# Mutational analysis of a minibinder against a PfkB family carbohydrate kinase

Target sequence, from a *Ligilactobacillus* PfkB family carbohydrate kinase: MATKREQEILALIKQDSLITQAQLAEKTGTTRSNIGSHISNLIKEGLIVGRGYVFPAENEVTVIGAVNLDVLGAAKAQVSTTGSTPGRVYSFIGGMGRNIATNLDNLGLKTKLITVYGNDTNGDLFQAEAQNNELDLSDALRVERPTATYVYLNDVDGRRINCSHGAVNVSVSMSMV

Starting sequence of the 63-residue minibinder: MRRVIVVDPDDNIYVYEQIESNDEIADKLEELLERFERRGSSARTEEFIEILEAGIEWLRRNR

This is the structural model for those sequences.
């Protein structure tokens, strides 16, 4: 249990982690020896780690889950088997694992994502985006396969037809295209 | 506080709190791995197995 004096000292250390025992003694109106005793008690109670003012570890989250590229084609006409069908194409990085990790990182948590992504252009795009957000990929697997990609085709009536390929044994199913 | 979050191919979310040791979490993830190995092969399942194996290895290394 931290005394009132020890709580005061802890607050000053949190405010200035480089504060010296002499400065603590001055600010609290006590001796350096007394400050040393209080710091020892704070260490014993686990309120600080050591005399070097080691900070507690930040809140950390490790997410184990997938990343993929999502490609959405929105057809403006009946899908043609003999030529191109007009429409719009949208692409974005997705995957529920990646989405959760990115959101946690955006909330300010130190976030690691353990995933699999390809050694390809889409993998480079994902890596660059993660680096910009400071998302930790140091334990992710970068593989010699395409980054998982899911292609969705919405026909003129809004029906969705899916196709995928990816970094690992991707099953490509073009059953409706 | 540290957490481990696993997202499976069906978008189910598993949350493990850092009260457990990394080895204890890894043991639970190995049980999950066996379940998905029995499920049969789809590309999403095989990718998840590889991802989960990487996560388990990380936990075992970072006790």
């Amino acid at each position: 249990m931290a005394t009132k004096r020890e709580q005061e000292i802890l607050a000053l250390i949190k405010q200035d982690s480089l504060i010296t025992q002499a400065q603590l003694a001055e600010k609290t109106g006590t001796t350096r020896s007394n400050i040393g005793s209080h710091i020892s008690n704070l260490i014993k109670e686990g309120l600080i780690v050591g005399r070097g003012y080691v900070f507690p570890a930040e809140n950390e989250v490790t997410v184990i889950g997938a990343v993929n590229l999502d490609v959405l084609g929105a057809a403006k006409a009946q899908v043609s088997t003999t030529g191109s069908t007009p429409g719009r194409v949208y692409s974005f990085i997705g995957g529920m694992g990646r989405n959760i990790a990115t959101n946690l990182d955006n909330l300010g948590l130190k976030t690691k994502l353990i995933t699999v992504y390809g050694n390809d252009t889409n993998g480079d795009l994902f890596q660059a985006e993660a680096q910009n957000n400071e998302l930790d990929l140091s334990d992710a697997l970068r593989v010699e396969r395409p980054t998982a990609t899911y292609v969705y085709l919405n026909d003129v009536d809004g029906r969705r037809i899916n196709c995928s390929h990816g970094a690992v044994n991707v099953s490509v199913s073009m059953s409706m295209v | 506080m540290r957490r481990v979050i696993v997202v499976d191919p069906d978008d189910n979310i598993y949350v493990y709190e850092q009260i457990e040791s990394n080895d204890e979490i890894a043991d639970k993830l190995e049980e999950l791995l066996e379940r998905f190995e029995r499920r049969g092969s789809s590309a999403r399942t095989e990718e998840f197995i590889e991802i989960l194996e990487a996560g388990i290895e990380w936990l075992r290394r970072n006790r």

The site on the target comprised an exposed strand (Glu60 to Ile64), neighbouring helical residues (Met96, Gly97 and Ile100), and a hydrophobic patch (Ala66, Ile114, Val116 and Leu141) bordered by Asp139 and Arg145. The binder paired its first strand with the exposed strand and laid its second helix across the patch. All structures and binding outcomes described here were computed rather than measured. Each mutant was compared with the baseline, the best design up to that point.

## D11M, A43L, E46L and I51R

Introducing these mutations weakened predicted binding. Binder Arg51 lost isoleucine's contact with target Ile64 and brought a charge into the hydrophobic patch, a plausible cause. Binder Leu46 also gave up a hydrogen bond to target Asn169, while Leu43 reached target His165 and Met11 stayed against target Met96.

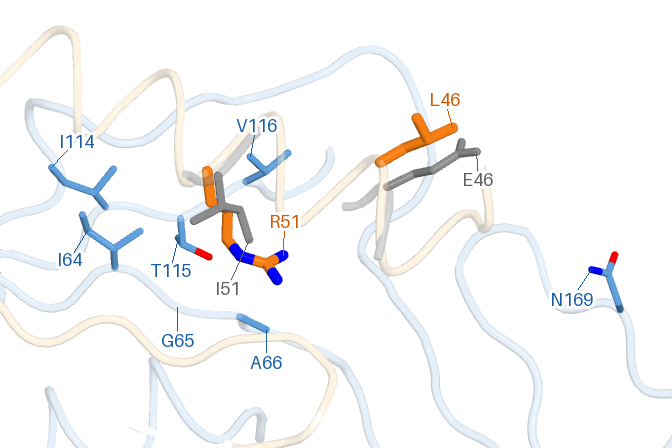
I51R and E46L near target Ile64, Val116 and Asn169, with old side chains in gray, new ones in orange and target residues in blue. In every panel, a dashed line is a polar contact in that particular model; the text counts only contacts that most of the models share.

## E46G and E50A

This pair likely made the modelled binder neither tighter nor looser, and was not kept. The glutamates' hydrogen bond to target Asn169 and salt bridge to target Arg145 disappeared, suggesting that these polar contacts contributed little.

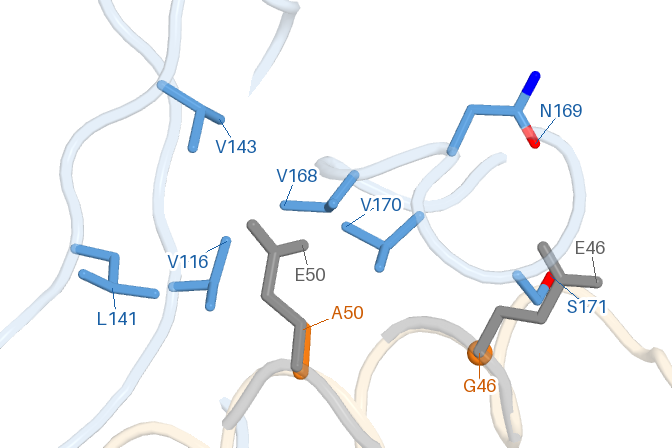
E50A and E46G near target Val116, Leu141 and Asn169.

## D11G and E47L

This mutant was predicted to bind more strongly and became the baseline. Binder Glu47 had rested against target Val168, whereas Leu47 met target Val116, plausibly extending the nonpolar cover of the patch. Binder Gly11 largely withdrew from target Met96, and binder Val7 gained contact with target Ile100. Neither mutation was tested alone.

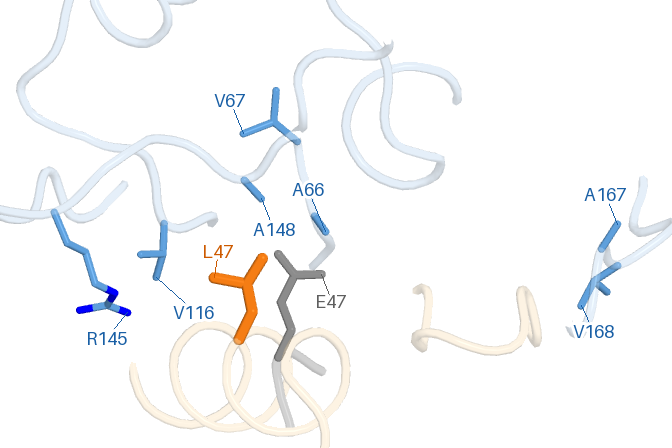
E47L near target Ala66, Val116 and Val168.

## Y16E and A54M

Swapped into the baseline, these mutations impaired predicted binding. Binder Met54 reached beyond target Leu141 to Ile114, Val116 and Ala140, but the binder shifted and its Met1 lost a backbone hydrogen bond to target Glu60. Methionine may have been too long here. Alternatively, replacing Tyr16, which lay outside the interface, may have disturbed the binder's own fold.

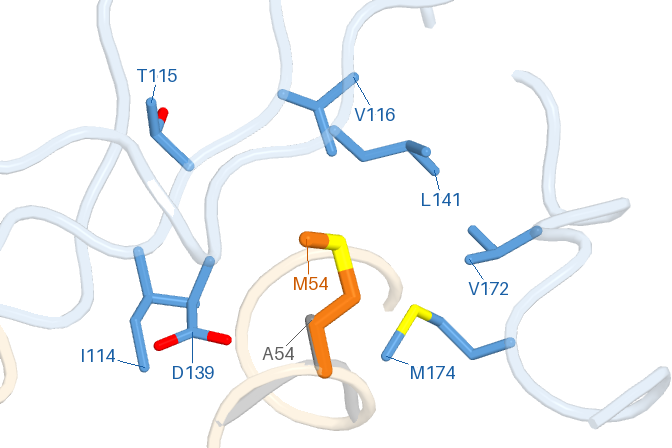
A54M near target Ile114, Val116 and Leu141, with the old binder superposed on the new pose.

## E31R and A54V

Predicted binding held steady with this pair, and the baseline stood. Binder Val54 added target Ile114 to alanine's contact with target Leu141, while binder position 31 remained away from the target. A small branched side chain therefore seemed to fit, without evident benefit.

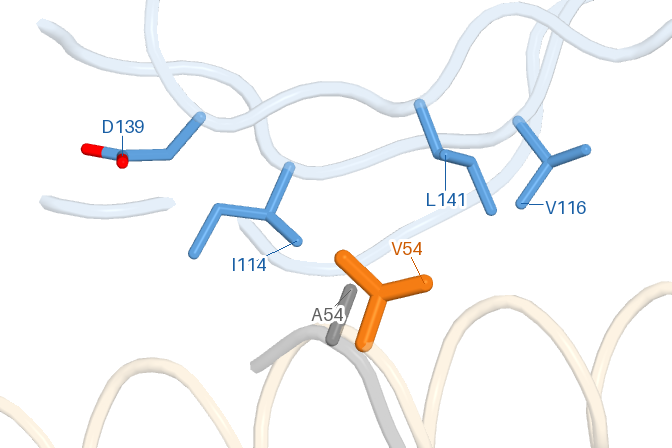
A54V near target Ile114 and Leu141.

## V6M and I51V

In silico, this mutant looked like a downgrade. Binder Met6 still met target Ile64, Val51 kept all of isoleucine's partners, and binder Leu47 gained target Ala66, so the contacts alone did not explain the loss. Valine may have filled the patch less completely, or methionine may have crowded the strand.

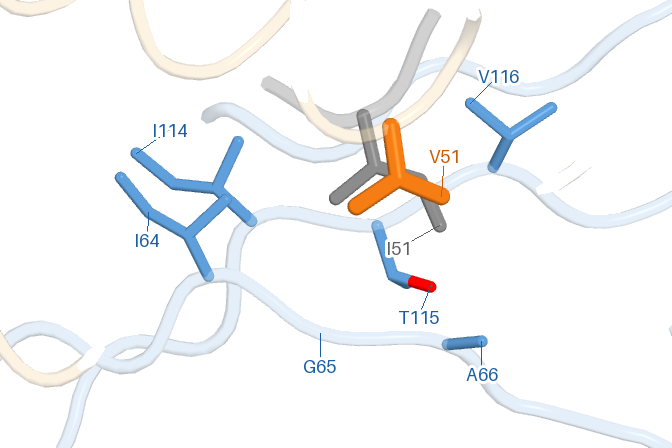
I51V near target Ile64, Ala66 and Val116.

## V7S and I51T

When these mutations were introduced, predicted binding weakened sharply. Binder Thr51 kept target Ile64 and Gly65 but lost Ala66, Thr115 and Val116. Binder Ser7 preserved the strand pairing and hydrogen-bonded to the backbone of target Gly97, yet no longer reached target Ile100. Both mutations put hydroxyl groups in nonpolar surroundings, where shedding water was probably poorly repaid.

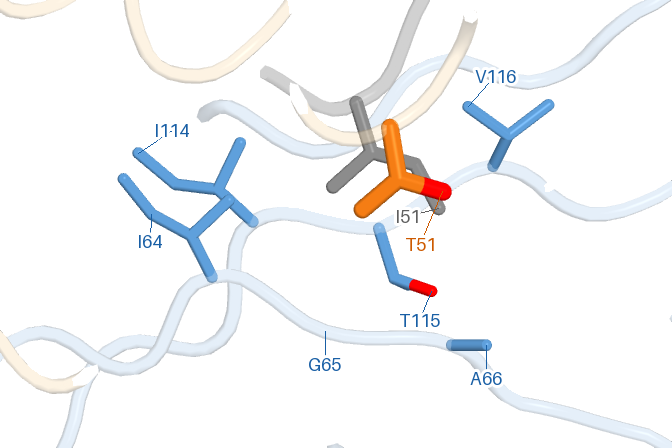
I51T near target Ile64, Gly65 and Val116.

## R3T and V4I

This pair likely made the modelled binder tighter, and it was carried forward. Binder Thr3 retained arginine's backbone hydrogen bonds to target Glu60 and Thr62, while Ile4 only grazed target Ile64, which valine had contacted more fully. The contacts did not account for the gain, although threonine's preference for strands may have helped.

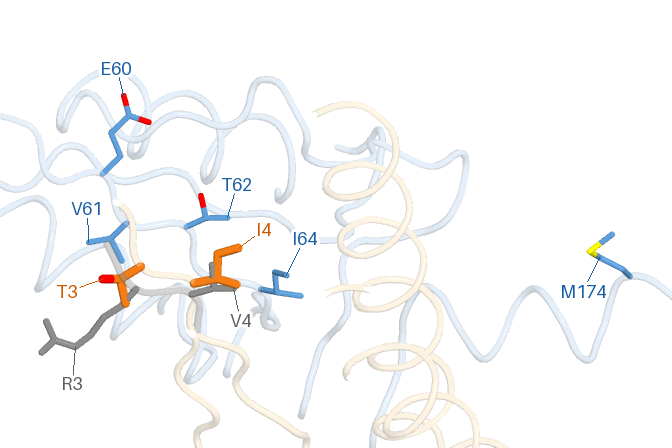
R3T and V4I near target Glu60, Thr62 and Ile64.

## I51R and G55L

Placed in the baseline, these mutations severely impaired predicted binding, and the complex could not be modelled reliably. Binder Ile51 had filled the centre of the patch, with Gly55 just within reach of target Ile64 and Ile114. A buried charge and added bulk probably prevented the helix from seating.

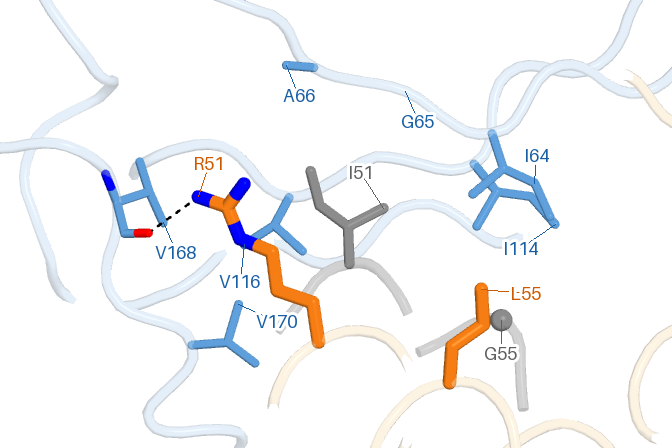
I51R and G55L with target Ile64, Ile114 and Val116.

## M1S, Q18D, A54V and G55A

Predicted binding improved with this set, which became the baseline. Binder Ala55 placed a methyl group against target Ile64, Val54 added target Ile114, and Ile4 settled against target Ile64. Binder Ser1 lost the backbone hydrogen bond to target Glu60, binder Arg61 lost its salt bridge to target Asp139, and Asp18 lay outside the interface. Alanine may have improved both packing and helix stability, but its effect was not isolated.

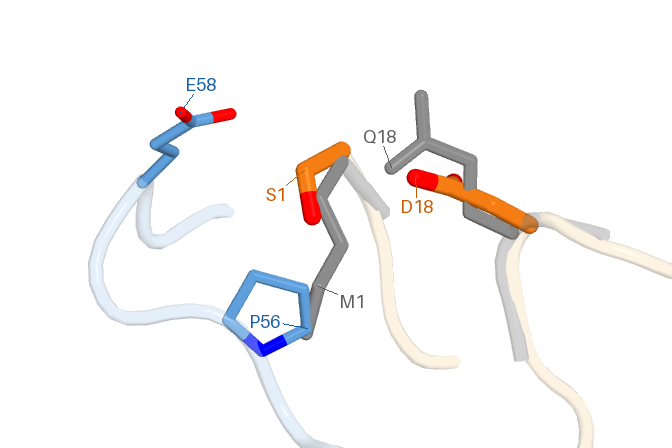
M1S and Q18D with target Pro56 and Glu58, the old binder superposed on the new pose.

## T3I and A43E

Checked in silico, this pair made no clear difference. Binder Glu43 hydrogen-bonded to target Ser164, which alanine had only brushed, and to the backbone of target Ala167, while Ile3 preserved the strand pairing. The new bonds may merely have replaced bonds to water.

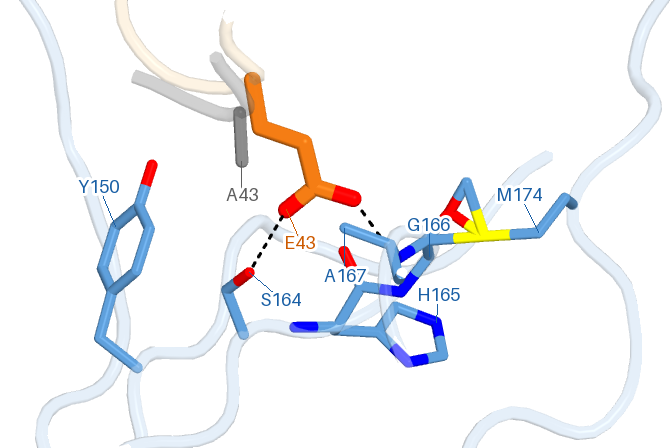
A43E near target Ser164, Gly166 and Ala167.

## R2M and R44A

With these mutations introduced, predicted binding stayed about the same. The binder shifted, its Ala44 kept little of arginine's contact with target Tyr150, and Met2 lost a marginal contact with target Glu60. Neither arginine appeared essential.

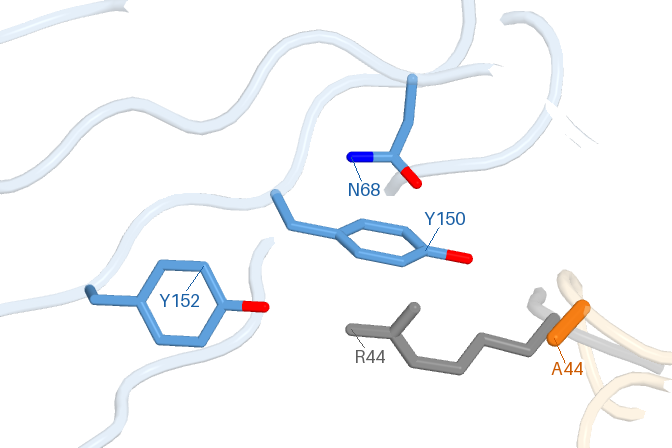
R44A near target Asn68, Tyr150 and Tyr152.

## T3N, V7I, N12D and V15I

This set likely left the modelled binder no tighter or looser. Binder Ile7 lost target Gly97 but kept Met96 and Ile100, consistent with a preference for nonpolar side chains here. Binder Asn3 paired with target Thr62 but no longer Glu60, and binder positions 12 and 15 stayed clear of the target.

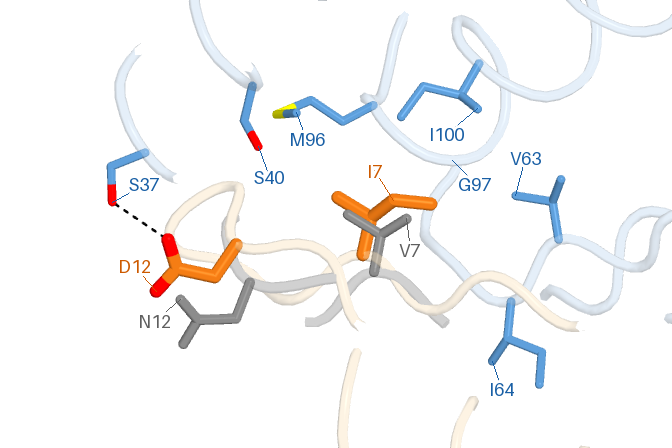
V7I and N12D with target Ile64, Met96 and Ile100.

## T3S and E50D

This mutant was predicted to bind about as strongly as the baseline. Binder Ser3 maintained the backbone pairing, while the shorter Asp50 lost the salt bridge to target Arg145 and most contact with target Val116. Again, that bridge seemed dispensable.

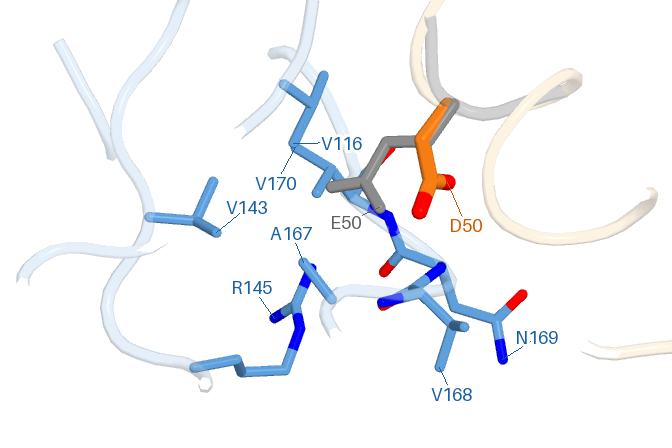
E50D near target Val116 and Arg145.

## A43P and R44P

Substituted into the baseline, the prolines did not appreciably alter predicted binding. Binder Pro43 met target Val170, while Pro44 retained only slight contact with target Tyr150. Proline is often tolerated near the start of a helix, which may explain the result.

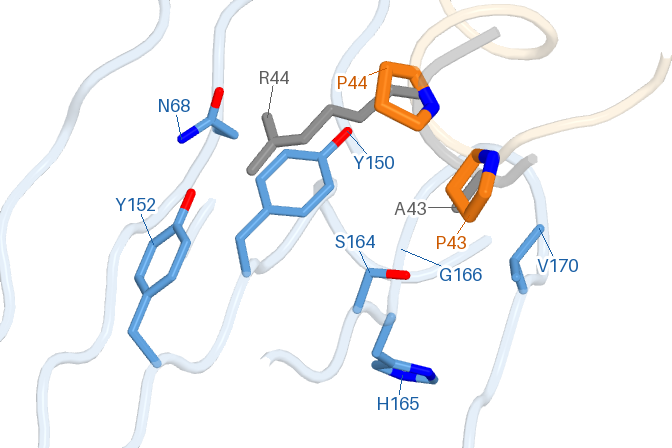
A43P and R44P near target Tyr150, Ser164 and Val170.

## T3W and V54L

Predicted binding held level with this pair. Binder Trp3 kept its backbone bonds and added target Val61, Leu54 added target Ala140, and binder Arg61 regained its salt bridge to target Asp139. The extra contacts brought no evident advantage.

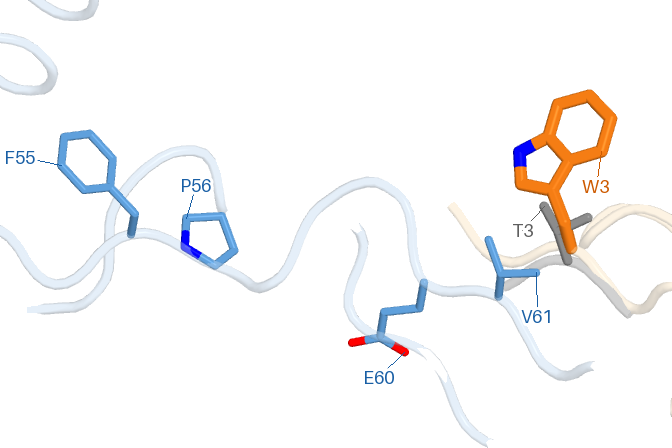
T3W near target Phe55, Glu60 and Val61.

## R2Q, I4R, I13V and E17I

By computation, this mutant looked like a major downgrade. Binder Arg4 lost isoleucine's contact with target Ile64, and a charge beside that hydrophobic residue was a plausible, though unisolated, cause. Binder positions 13 and 17 had little or no target contact before or after. New bonds from binder Gln2 to target Glu60 and binder Arg61 to target Asp139 did not compensate.

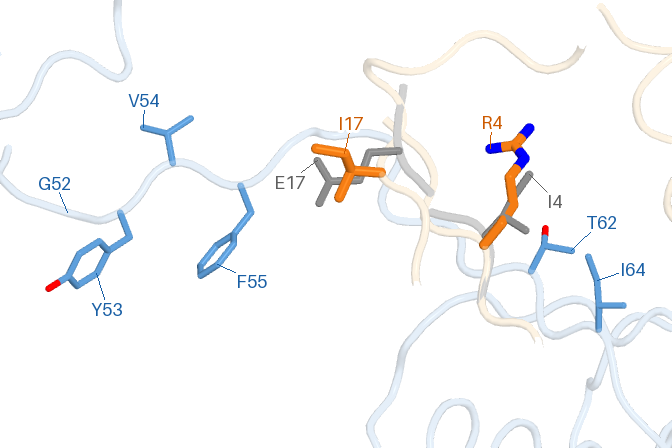
E17I and I4R with target Phe55, Thr62 and Ile64.

## S1R and L47M

Introducing this pair left predicted binding about the same. Binder Arg1 restored the backbone hydrogen bond to target Glu60, and Met47 exchanged target Val116 for Ala66, Ala148 and Val168. Position 47 apparently accommodated either nonpolar side chain.

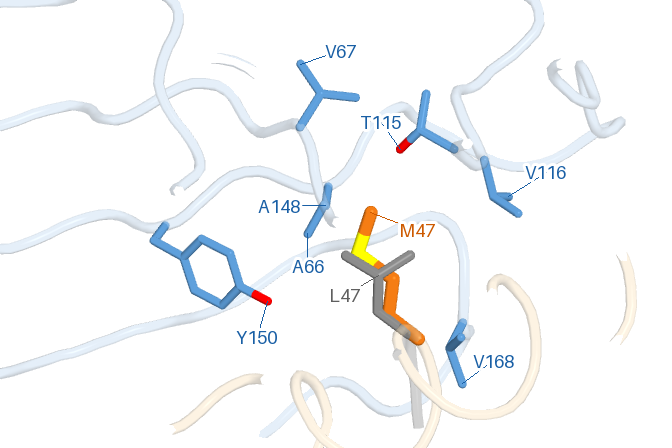
L47M near target Ala66, Val116, Ala148 and Val168.

## The final design and the preferences of the target

The best design combined M1S, R3T, V4I, D11G, Q18D, E47L, A54V and G55A. It was predicted to bind far better than the starting design, with a confidently modelled interface.

Final sequence: SRTIIVVDPDGNIYVYEDIESNDEIADKLEELLERFERRGSSARTELFIEILEVAIEWLRRNR

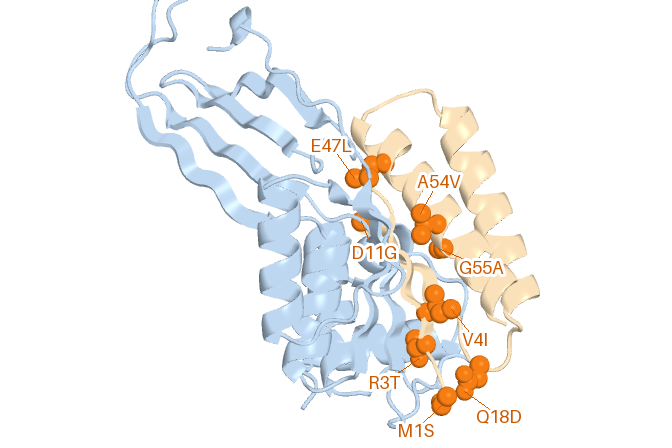
The final complex, with the target in pale blue, the binder in pale orange and side chains that differ from the start as orange spheres.

The predictions favoured a binder strand paired through the backbone of positions 3, 5 and 7 with target Glu60, Thr62 and Ile64. Position 3 accepted varied side chains, whereas the best design kept valine or isoleucine at positions 4 to 7, with Val7 against target Met96 and Ile100.

On the binder helix, they favoured isoleucine at position 51, flanked by leucine or methionine at 47, valine or leucine at 54, and alanine at 55. Binder Trp58 lay against target Thr62, Lys112 and Ile114 and hydrogen-bonded to target Asp139, but was never varied. Peripheral hydrogen bonds and salt bridges mattered little.

Although every mutation was tested in combination, the predictions argued against arginine at binder positions 4 and 51, small polar residues at 7 and 51, and a shorter side chain at 51. Methionine at 6 or 54 and leucine at 55 also appeared only in mutants with weaker predicted binding.